# Mutating a nanobody against SdhE

The target is SdhE, an FAD assembly factor from Gammaproteobacteria: MDQREEWNRAKWASRRGLLELDLLLAPFVTEAFLELNAVLRQDYRELLFQDDQDLMEWIMGRSAITENRFLPVIEEIRRFHGIGA

The starting binder is a 125-residue nanobody: EVQLVESGGGLVQPGGSLTLSCAASGFIYNIIIMAWYRQAPGKKRELVAGIIKTGYAKYMDSVKGRFTISRDNAKNSVYLQMNSLRAEDTAVYYCATIYLGYDSRTGQVRVVDLWGQGTLVTVSS

Predicted structure:
């Protein structure tokens, strides 16, 4: 999959029914996804298979993420929004 | 403690306009999302519009083109300009924020959800 197709699929999958989550993911995928290394881009795309409520709670730091491999990409989303210091 | 102070609700005729205002007071490290929700009688509360600090905004479909959300980061304030109002826009409008605040009990910075008390908008002839 070339990087343009990867990015287009990531943008599509970042649209969420929970509008608050859409507010967080859409600008991130548009502005930051391509700057991620290949491991982080793959982890982001896999993260998007999770339920909206779980994603929201993990990004906000209200629930502990159960799978450590997603921690670095969650931190990238948090940094983008100024949540993690 | 952080408080939200809402203003601007009232009675307006169809086709009219109102501006809702909401200011967050107190100590805040970062406001992540500011939003307006509404709840009509017998209906679920729904997101009307939300905005992040860069100005990226989302709207529910039925208000696109009629409502504009904006924020003033220096004042920690959000505004909802409502134009071309319709009877179905009648609801209690709630300011809501997700912000990064200091918890003095723990000495830690944490993410907080906060809701205003609501302001009634009535669109009627």
């Amino acid at each position: 999959m070339d990087q343009r197709e990867e990015w287009n699929r990531a943008k599509w999958a970042s649209r969420r029914g929970l509008l608050e989550l859409d507010l967080l993911l859409a600008p991130f995928v548009t502005e930051a996804f391509l700057e991620l290394n290949a491991v982080l881009r793959q982890d982001y795309r896999e993260l998007l298979f999770q339920d909206d409520q779980d994603l929201m709670e993990w990004i906000m730091g209200r629930s502990a993420i159960t799978e450590n491999r997603f921690l670095p990409v969650i931190e990238e989303i948090r940094r983008f929004h100024g949540i993690g210091a | 403690e952080v408080q939200l102070v809402e203003s601007g609700g009232g009675l307006v005729q169809p086709g009219g306009s109102l501006t809702l205002s909401c200011a967050a007071s107190g100590f805040i490290y970062n406001i992540i999302i500011m939003a307006w929700y509404r709840q009509a009688p017998g209906k679920k509360r729904e997101l009307v519009a939300g905005i992040i600090k860069t100005g990226y905004a989302k709207y529910m479909d039925s208000v696109k083109g009629r409502f504009t959300i904006s924020r003033d980061n220096a004042k920690n304030s959000v505004y909802l300009q409502m134009n071309s109002l319709r009877a179905e826009d009648t609801a209690v409008y709630y300011c809501a924020t997700i912000y990064l605040g200091y918890d003095s009990r723990t000495g830690q910075v944490r993410v907080v959800d906060l809701w205003g008390q609501g302001t009634l908008v009535t669109v009627s002839s």

The site is mostly helical. Target residues L19, L23, L24, A26, P27, M60 and I83 offer hydrophobic surface, alongside acidic E20 and D22 and basic R62. The nanobody meets them with its three binding loops, CDR1 to CDR3, and part of its framework. Numbering is sequential along each chain and follows no antibody scheme.

All structures here, and all verdicts on whether binding rises, falls or holds, are computed rather than measured. Each step makes one mutation in the baseline, the best design so far.

Step 1. N30 in CDR1 hydrogen-bonds to the backbone of target H81 and G82. Would N30K make the binder hold on more firmly? Prediction: No, less firmly. Lysine keeps only the bond to H81, so losing the one to G82 may be the cost.

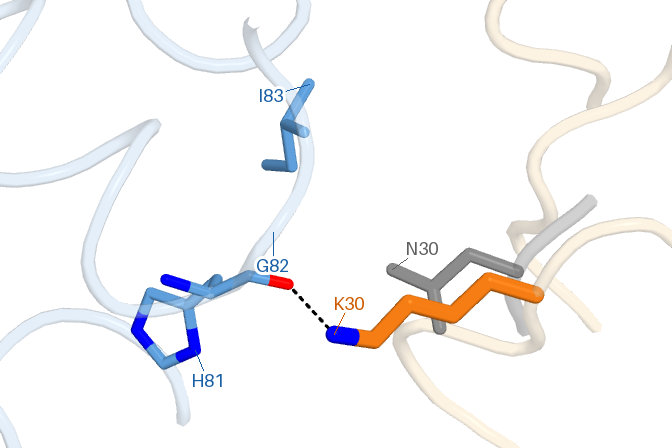
N30K beside target H81, G82 and I83, with the old side chain gray, the new one orange and target residues blue. Throughout, dashed lines are the polar contacts of just the one model drawn; the discussion ignores those that don't recur across predictions.

Step 2. I32 in CDR1 rests against target M60 and I83. How does I32L affect the bound state? Prediction: It is greatly destabilised. No reliable binding pose emerges. Leucine is just as large and similarly hydrophobic, which suggests that isoleucine's branching matters here.

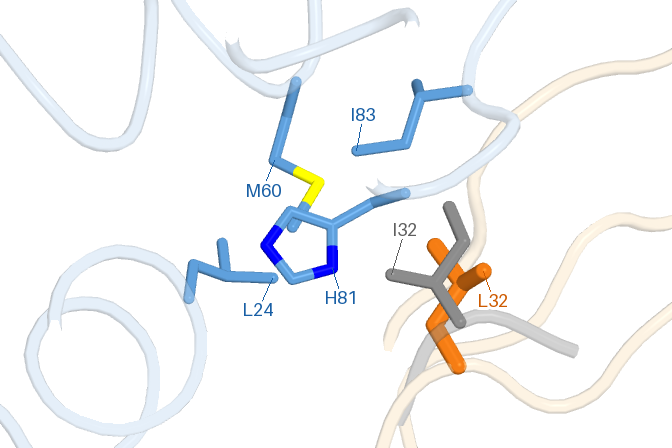
I32L with target L24, M60, H81 and I83.

Step 3. K58 in CDR2 forms a salt bridge with target D22 and lies against L23. Is K58F likely to reinforce the interaction? Prediction: No, it is likely to undermine it severely. The binder's placement becomes uncertain, plausibly because phenylalanine has no charge to pair with D22.

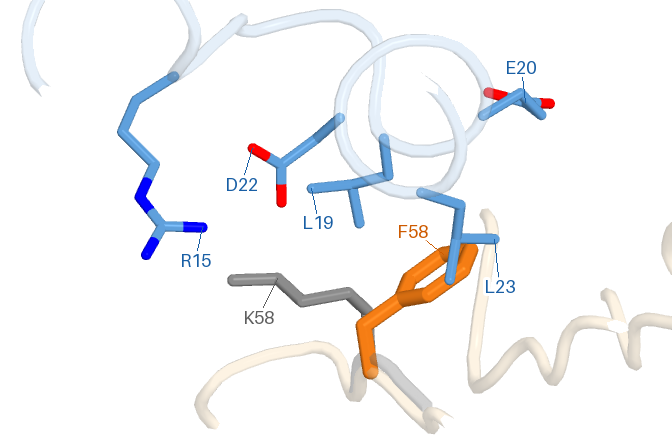
K58F overlaid on the baseline pose, with target L19, D22 and L23.

Step 4. Y56 in CDR2 covers target L23, A26 and P27. Would Y56R give a firmer hold? Prediction: No, a far weaker one. The modelled complex is too uncertain to read contacts from. A flexible, charged side chain is probably a poor substitute for a ring on this nonpolar patch.

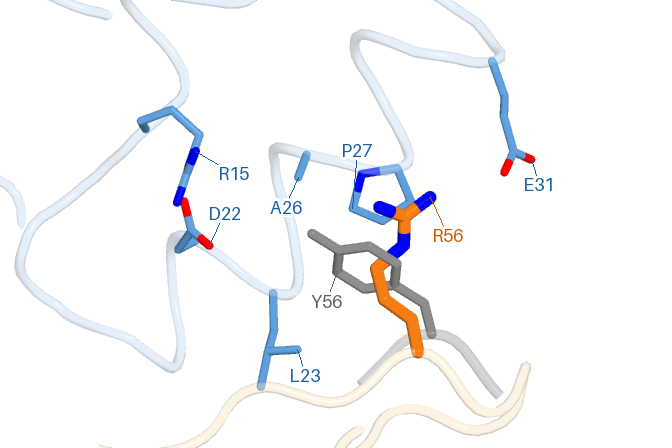
Y56R with target D22, L23, A26 and P27.

Step 5. G50 in CDR2 just grazes target L23. What does G50N do to the bound state? Prediction: It destabilises it sharply. No dependable pose is found. Glycine has no side chain, and there may be no room to add one.

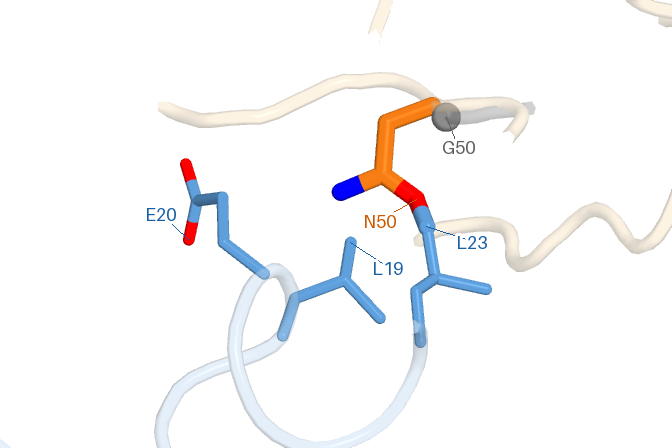
G50N with target L19, E20 and L23.

Step 6. I52 in CDR2 sits against target P27. Is I52Y likely to strengthen the interaction? Prediction: No, it is likely to weaken it greatly. The binder cannot be placed with confidence. Aromatic rings often stack well on proline, but tyrosine may be too bulky for this spot.

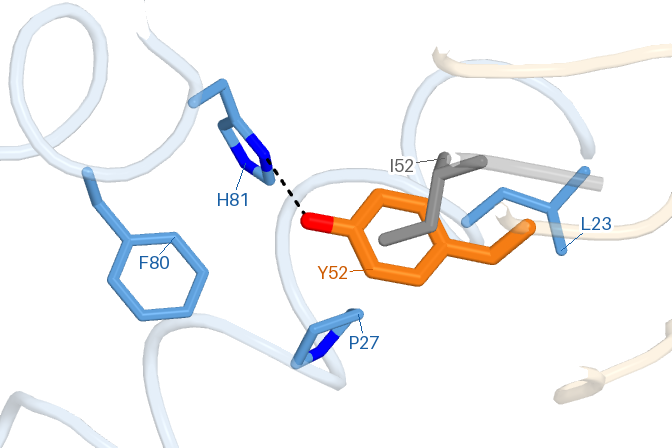
I52Y with target L23, P27, F80 and H81.

Step 7. I33 in CDR1 nestles against target L23 and L24. With I33E, would the binder grip more firmly? Prediction: No, far less firmly. There is no trustworthy pose. Glutamate would bring a negative charge against two leucines and near target E20, both probably unfavorable.

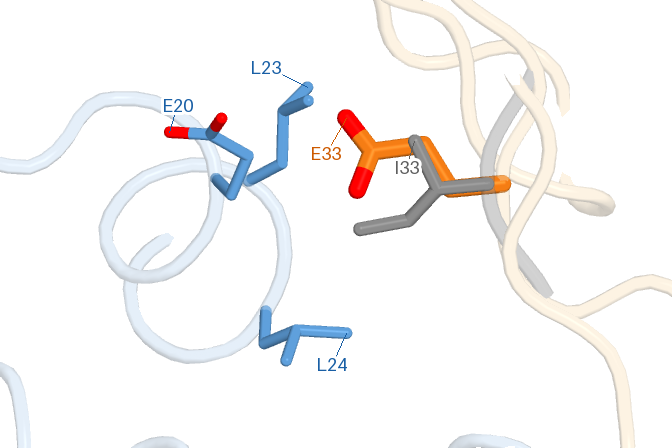
I33E overlaid on the baseline pose, with target E20, L23 and L24.

Step 8. V111 in CDR3 contacts target M60. What is the impact of V111Y on the bound state? Prediction: It is destabilised. Tyrosine touches both M60 and R62 of the target, while binder N30 loses its hydrogen bond to target H81. The larger ring may nudge the binder out of its best fit despite the added contact.

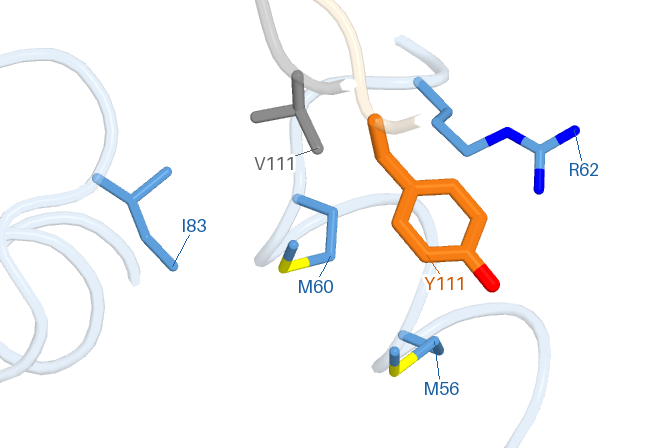
V111Y with target M56, M60, R62 and I83.

Step 9. The baseline still has V111 against target M60. Is V111W likely to reinforce the interaction? Prediction: No, it is likely to undermine it badly. The pose is no longer well defined. Tryptophan is bigger than tyrosine and fares worse, which points to limited space.

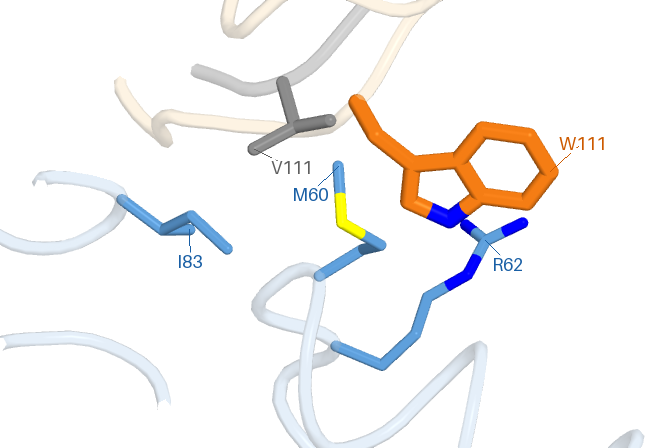
V111W with target M60, R62 and I83.

Step 10. Binder I52 leans on target P27. Would I52A tighten the hold? Prediction: No, it loosens it. No convincing pose emerges, though the penalty is smaller than with tyrosine. Alanine is probably too short to cover P27, so a medium-sized side chain seems to suit this position.

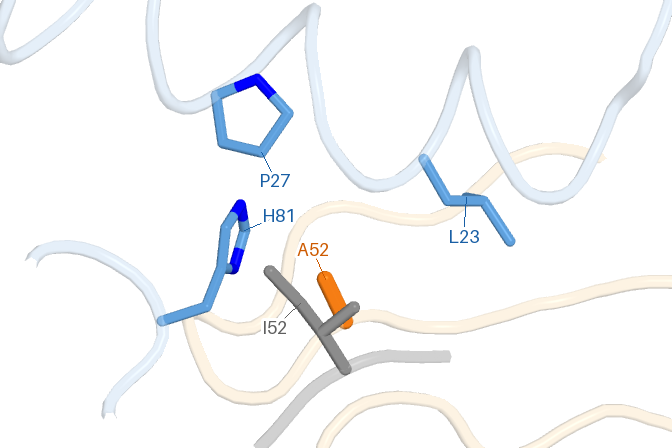
I52A with target L23, P27 and H81.

Step 11. Binder K58 pairs with target D22 and touches L23. How does the bound state respond to K58R? Prediction: It is stabilised, and K58R joins the baseline. Arginine keeps both contacts and also reaches target L19. Unlike phenylalanine, it adds a flat packing surface while preserving the positive charge, which may explain the gain.

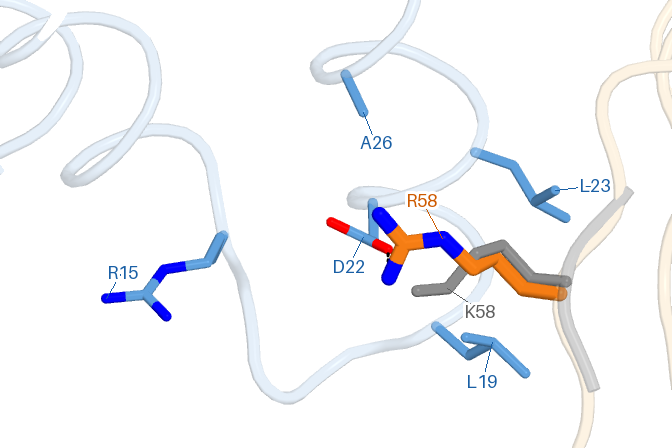
K58R with target R15, L19, D22 and L23.

Step 12. I51 in CDR2 makes only glancing contact with target L23. Is I51F likely to reinforce the interaction? Prediction: Yes, it is likely reinforced, and I51F is carried forward. Phenylalanine hardly touches L23 either. Elsewhere, binder I33 and Y37 gain packing against target E20, and binder N30 loses its bond to target H81. The benefit may be indirect, through a small shift in how the nanobody sits.

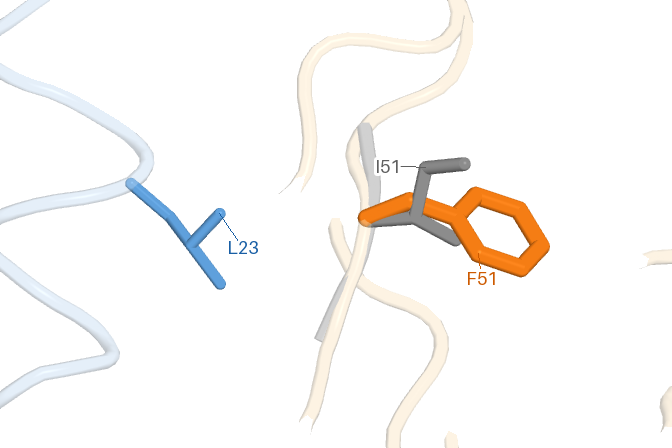
I51F with target L23.

Step 13. Binder I32 lies against target M60 and I83. Would I32F make the binder hold on more firmly? Prediction: No, much less firmly. The binding geometry becomes uncertain. Since leucine also fares badly, this spot appears to need isoleucine's shape as well as its hydrophobicity.

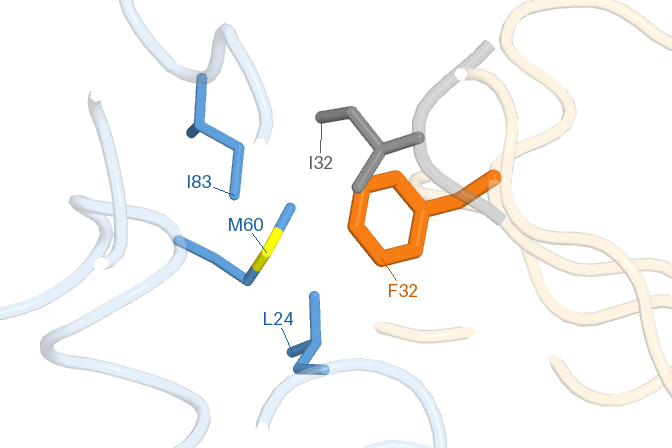
I32F with target L24, M60 and I83.

Step 14. Y59 in CDR2 only brushes target L19. How does Y59F affect the bound state? Prediction: It is essentially unaltered, and the baseline keeps Y59. Phenylalanine is just as marginal at the interface, so the hydroxyl probably contributes little.

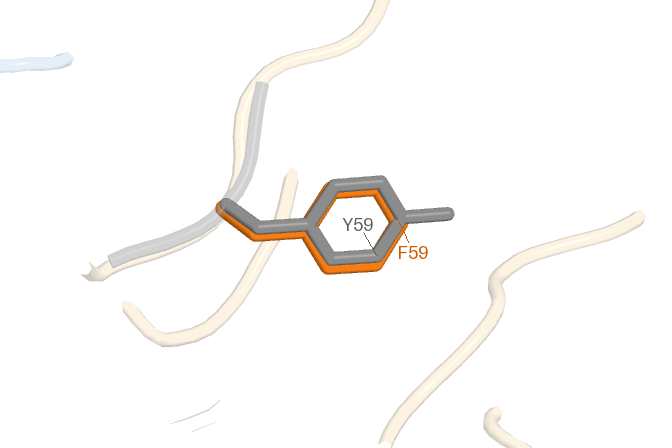
Y59F, with no target residue near enough to be drawn.

Step 15. Binder R58 makes a salt bridge to target D22 and rests on L23. Is R58Y likely to strengthen the interaction? Prediction: No, it is likely to weaken it drastically. No reliable pose is found. Both aromatic replacements at this position now fare poorly, supporting the idea that the positive charge is needed.

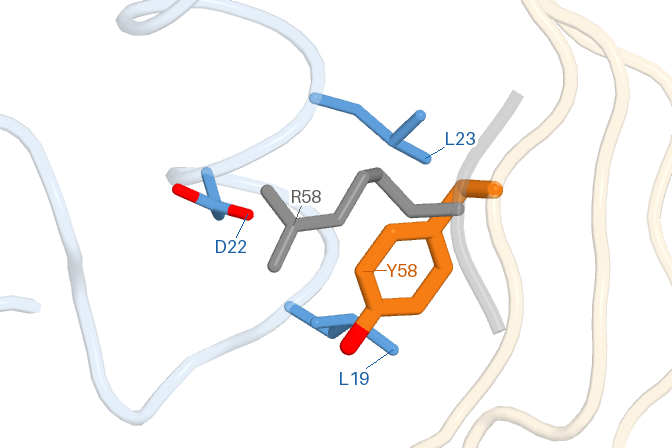
R58Y overlaid on the baseline pose, with target L19, D22 and L23.

Step 16. Binder G50 scarcely reaches target L23. Would G50A give a firmer grip? Prediction: No, a far weaker one. As with asparagine, the binder has no clear placement. Even a methyl group seems too much, whether through crowding or because the backbone needs glycine's flexibility.

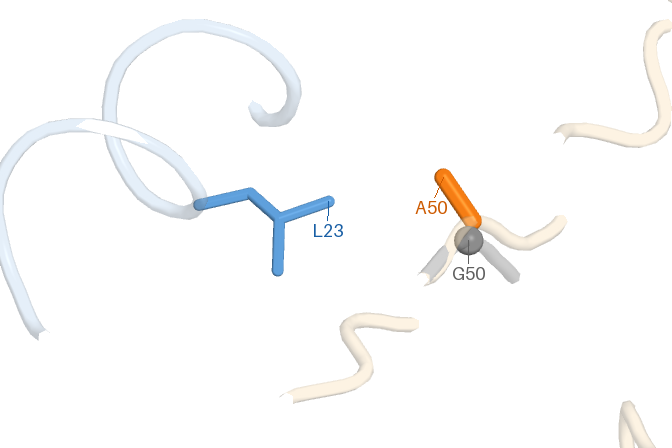
G50A with target L23.

Step 17. Binder Y56 spans target L23, A26 and P27. What does Y56F do to the bound state? Prediction: It stabilises it, and Y56F enters the baseline. The ring touches the same residues, so the contacts alone do not explain the gain. Shedding the polar hydroxyl may suit this hydrophobic patch, consistent with arginine's poor showing.

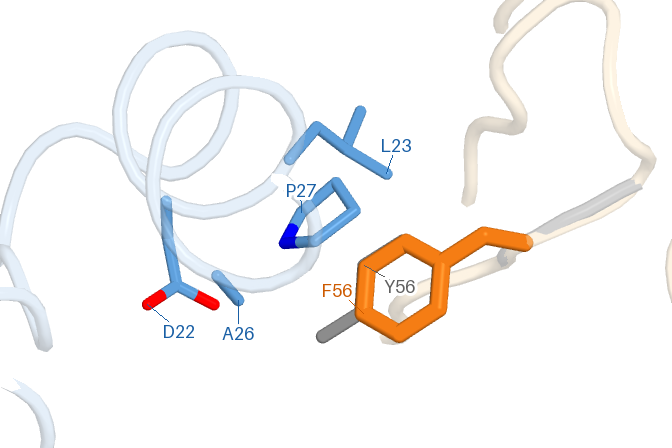
Y56F with target D22, L23, A26 and P27.

Step 18. D113 in CDR3 forms a salt bridge with target R62. Is D113L likely to reinforce the interaction? Prediction: No, it is likely to undermine it heavily. Leucine finds no consistent contact with the target, so the charge pair is apparently lost with nothing to replace it.

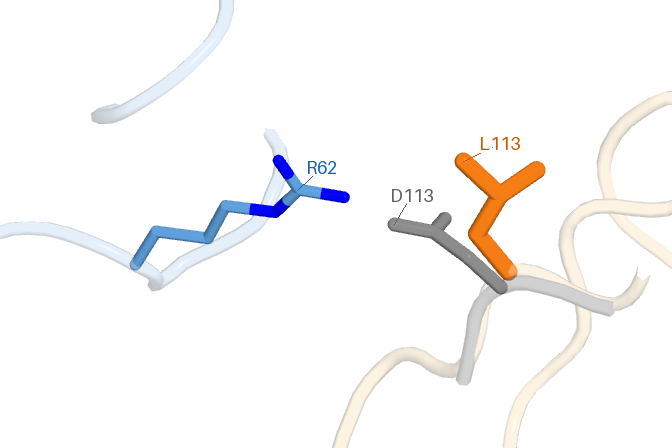
D113L with target R62.

Step 19. In the current baseline, I98 in CDR3 only skims target M56, M60 and R62. Would I98W make the binder hold on more firmly? Prediction: No, about as firmly as before, so I98 stays. Tryptophan does settle against M60, but the cost of accommodating it may cancel the benefit.

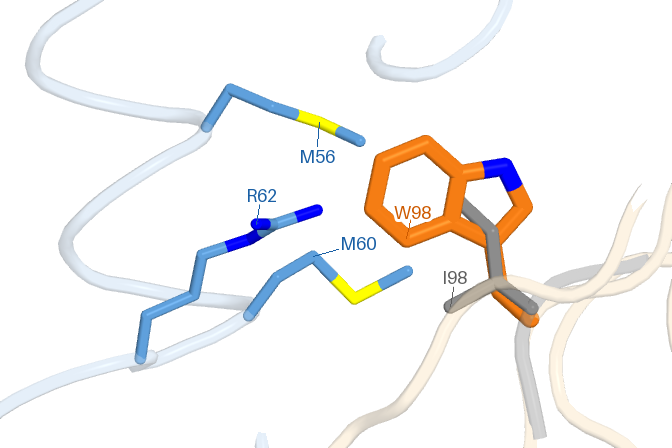
I98W with target M56, M60 and R62.

The best design combines I51F, Y56F and K58R. Its interface is modelled with confidence, and its predicted binding is far better than that of the starting nanobody.

Its sequence is: EVQLVESGGGLVQPGGSLTLSCAASGFIYNIIIMAWYRQAPGKKRELVAGFIKTGFARYMDSVKGRFTISRDNAKNSVYLQMNSLRAEDTAVYYCATIYLGYDSRTGQVRVVDLWGQGTLVTVSS

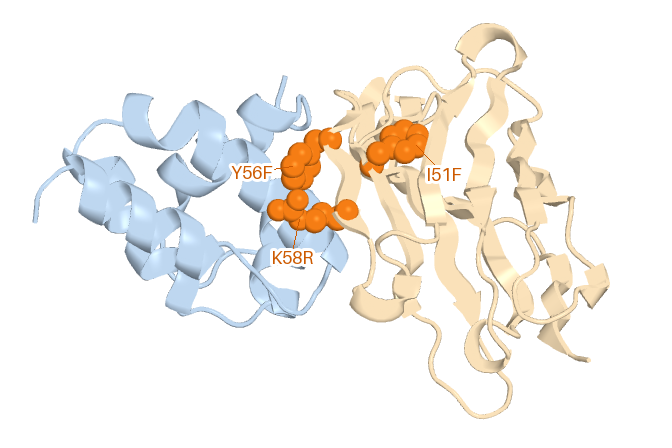
The final complex, with the target pale blue, the binder pale orange and the side chains changed by I51F, Y56F and K58R as orange spheres.

So what does SdhE want from a binder? The predictions favor closely fitted hydrophobic contacts supported by charge pairs. In the final model, binder I32 meets target M60 and I83, binder I33 meets target E20, L23 and L24, binder I52 meets target L23 and P27, and binder V111 meets target M60. These branched, medium-sized side chains beat every replacement tried. Over target L23, A26 and P27, the preferred residue at binder position 56 is phenylalanine, a plain aromatic ring. Phenylalanine is also favored at binder position 51, probably indirectly.

For the charge pairs, the predictions favor a positive residue at binder position 58 facing target D22, with arginine ahead of lysine even though target R15 is close by, and aspartate at binder position 113 facing target R62. Binder Y37 hydrogen-bonds to target E20, and binder L47 and L100 add packing, but these positions are untested.

The changes to avoid, by the same predictions, are removing either salt bridge, placing a charge at binder position 33 or 56, swapping N30 for lysine, reshaping I32, shrinking I52, putting large rings at 52 or 111, and giving G50 a side chain. Y59F and I98W, both at lightly engaged positions, make little predicted difference.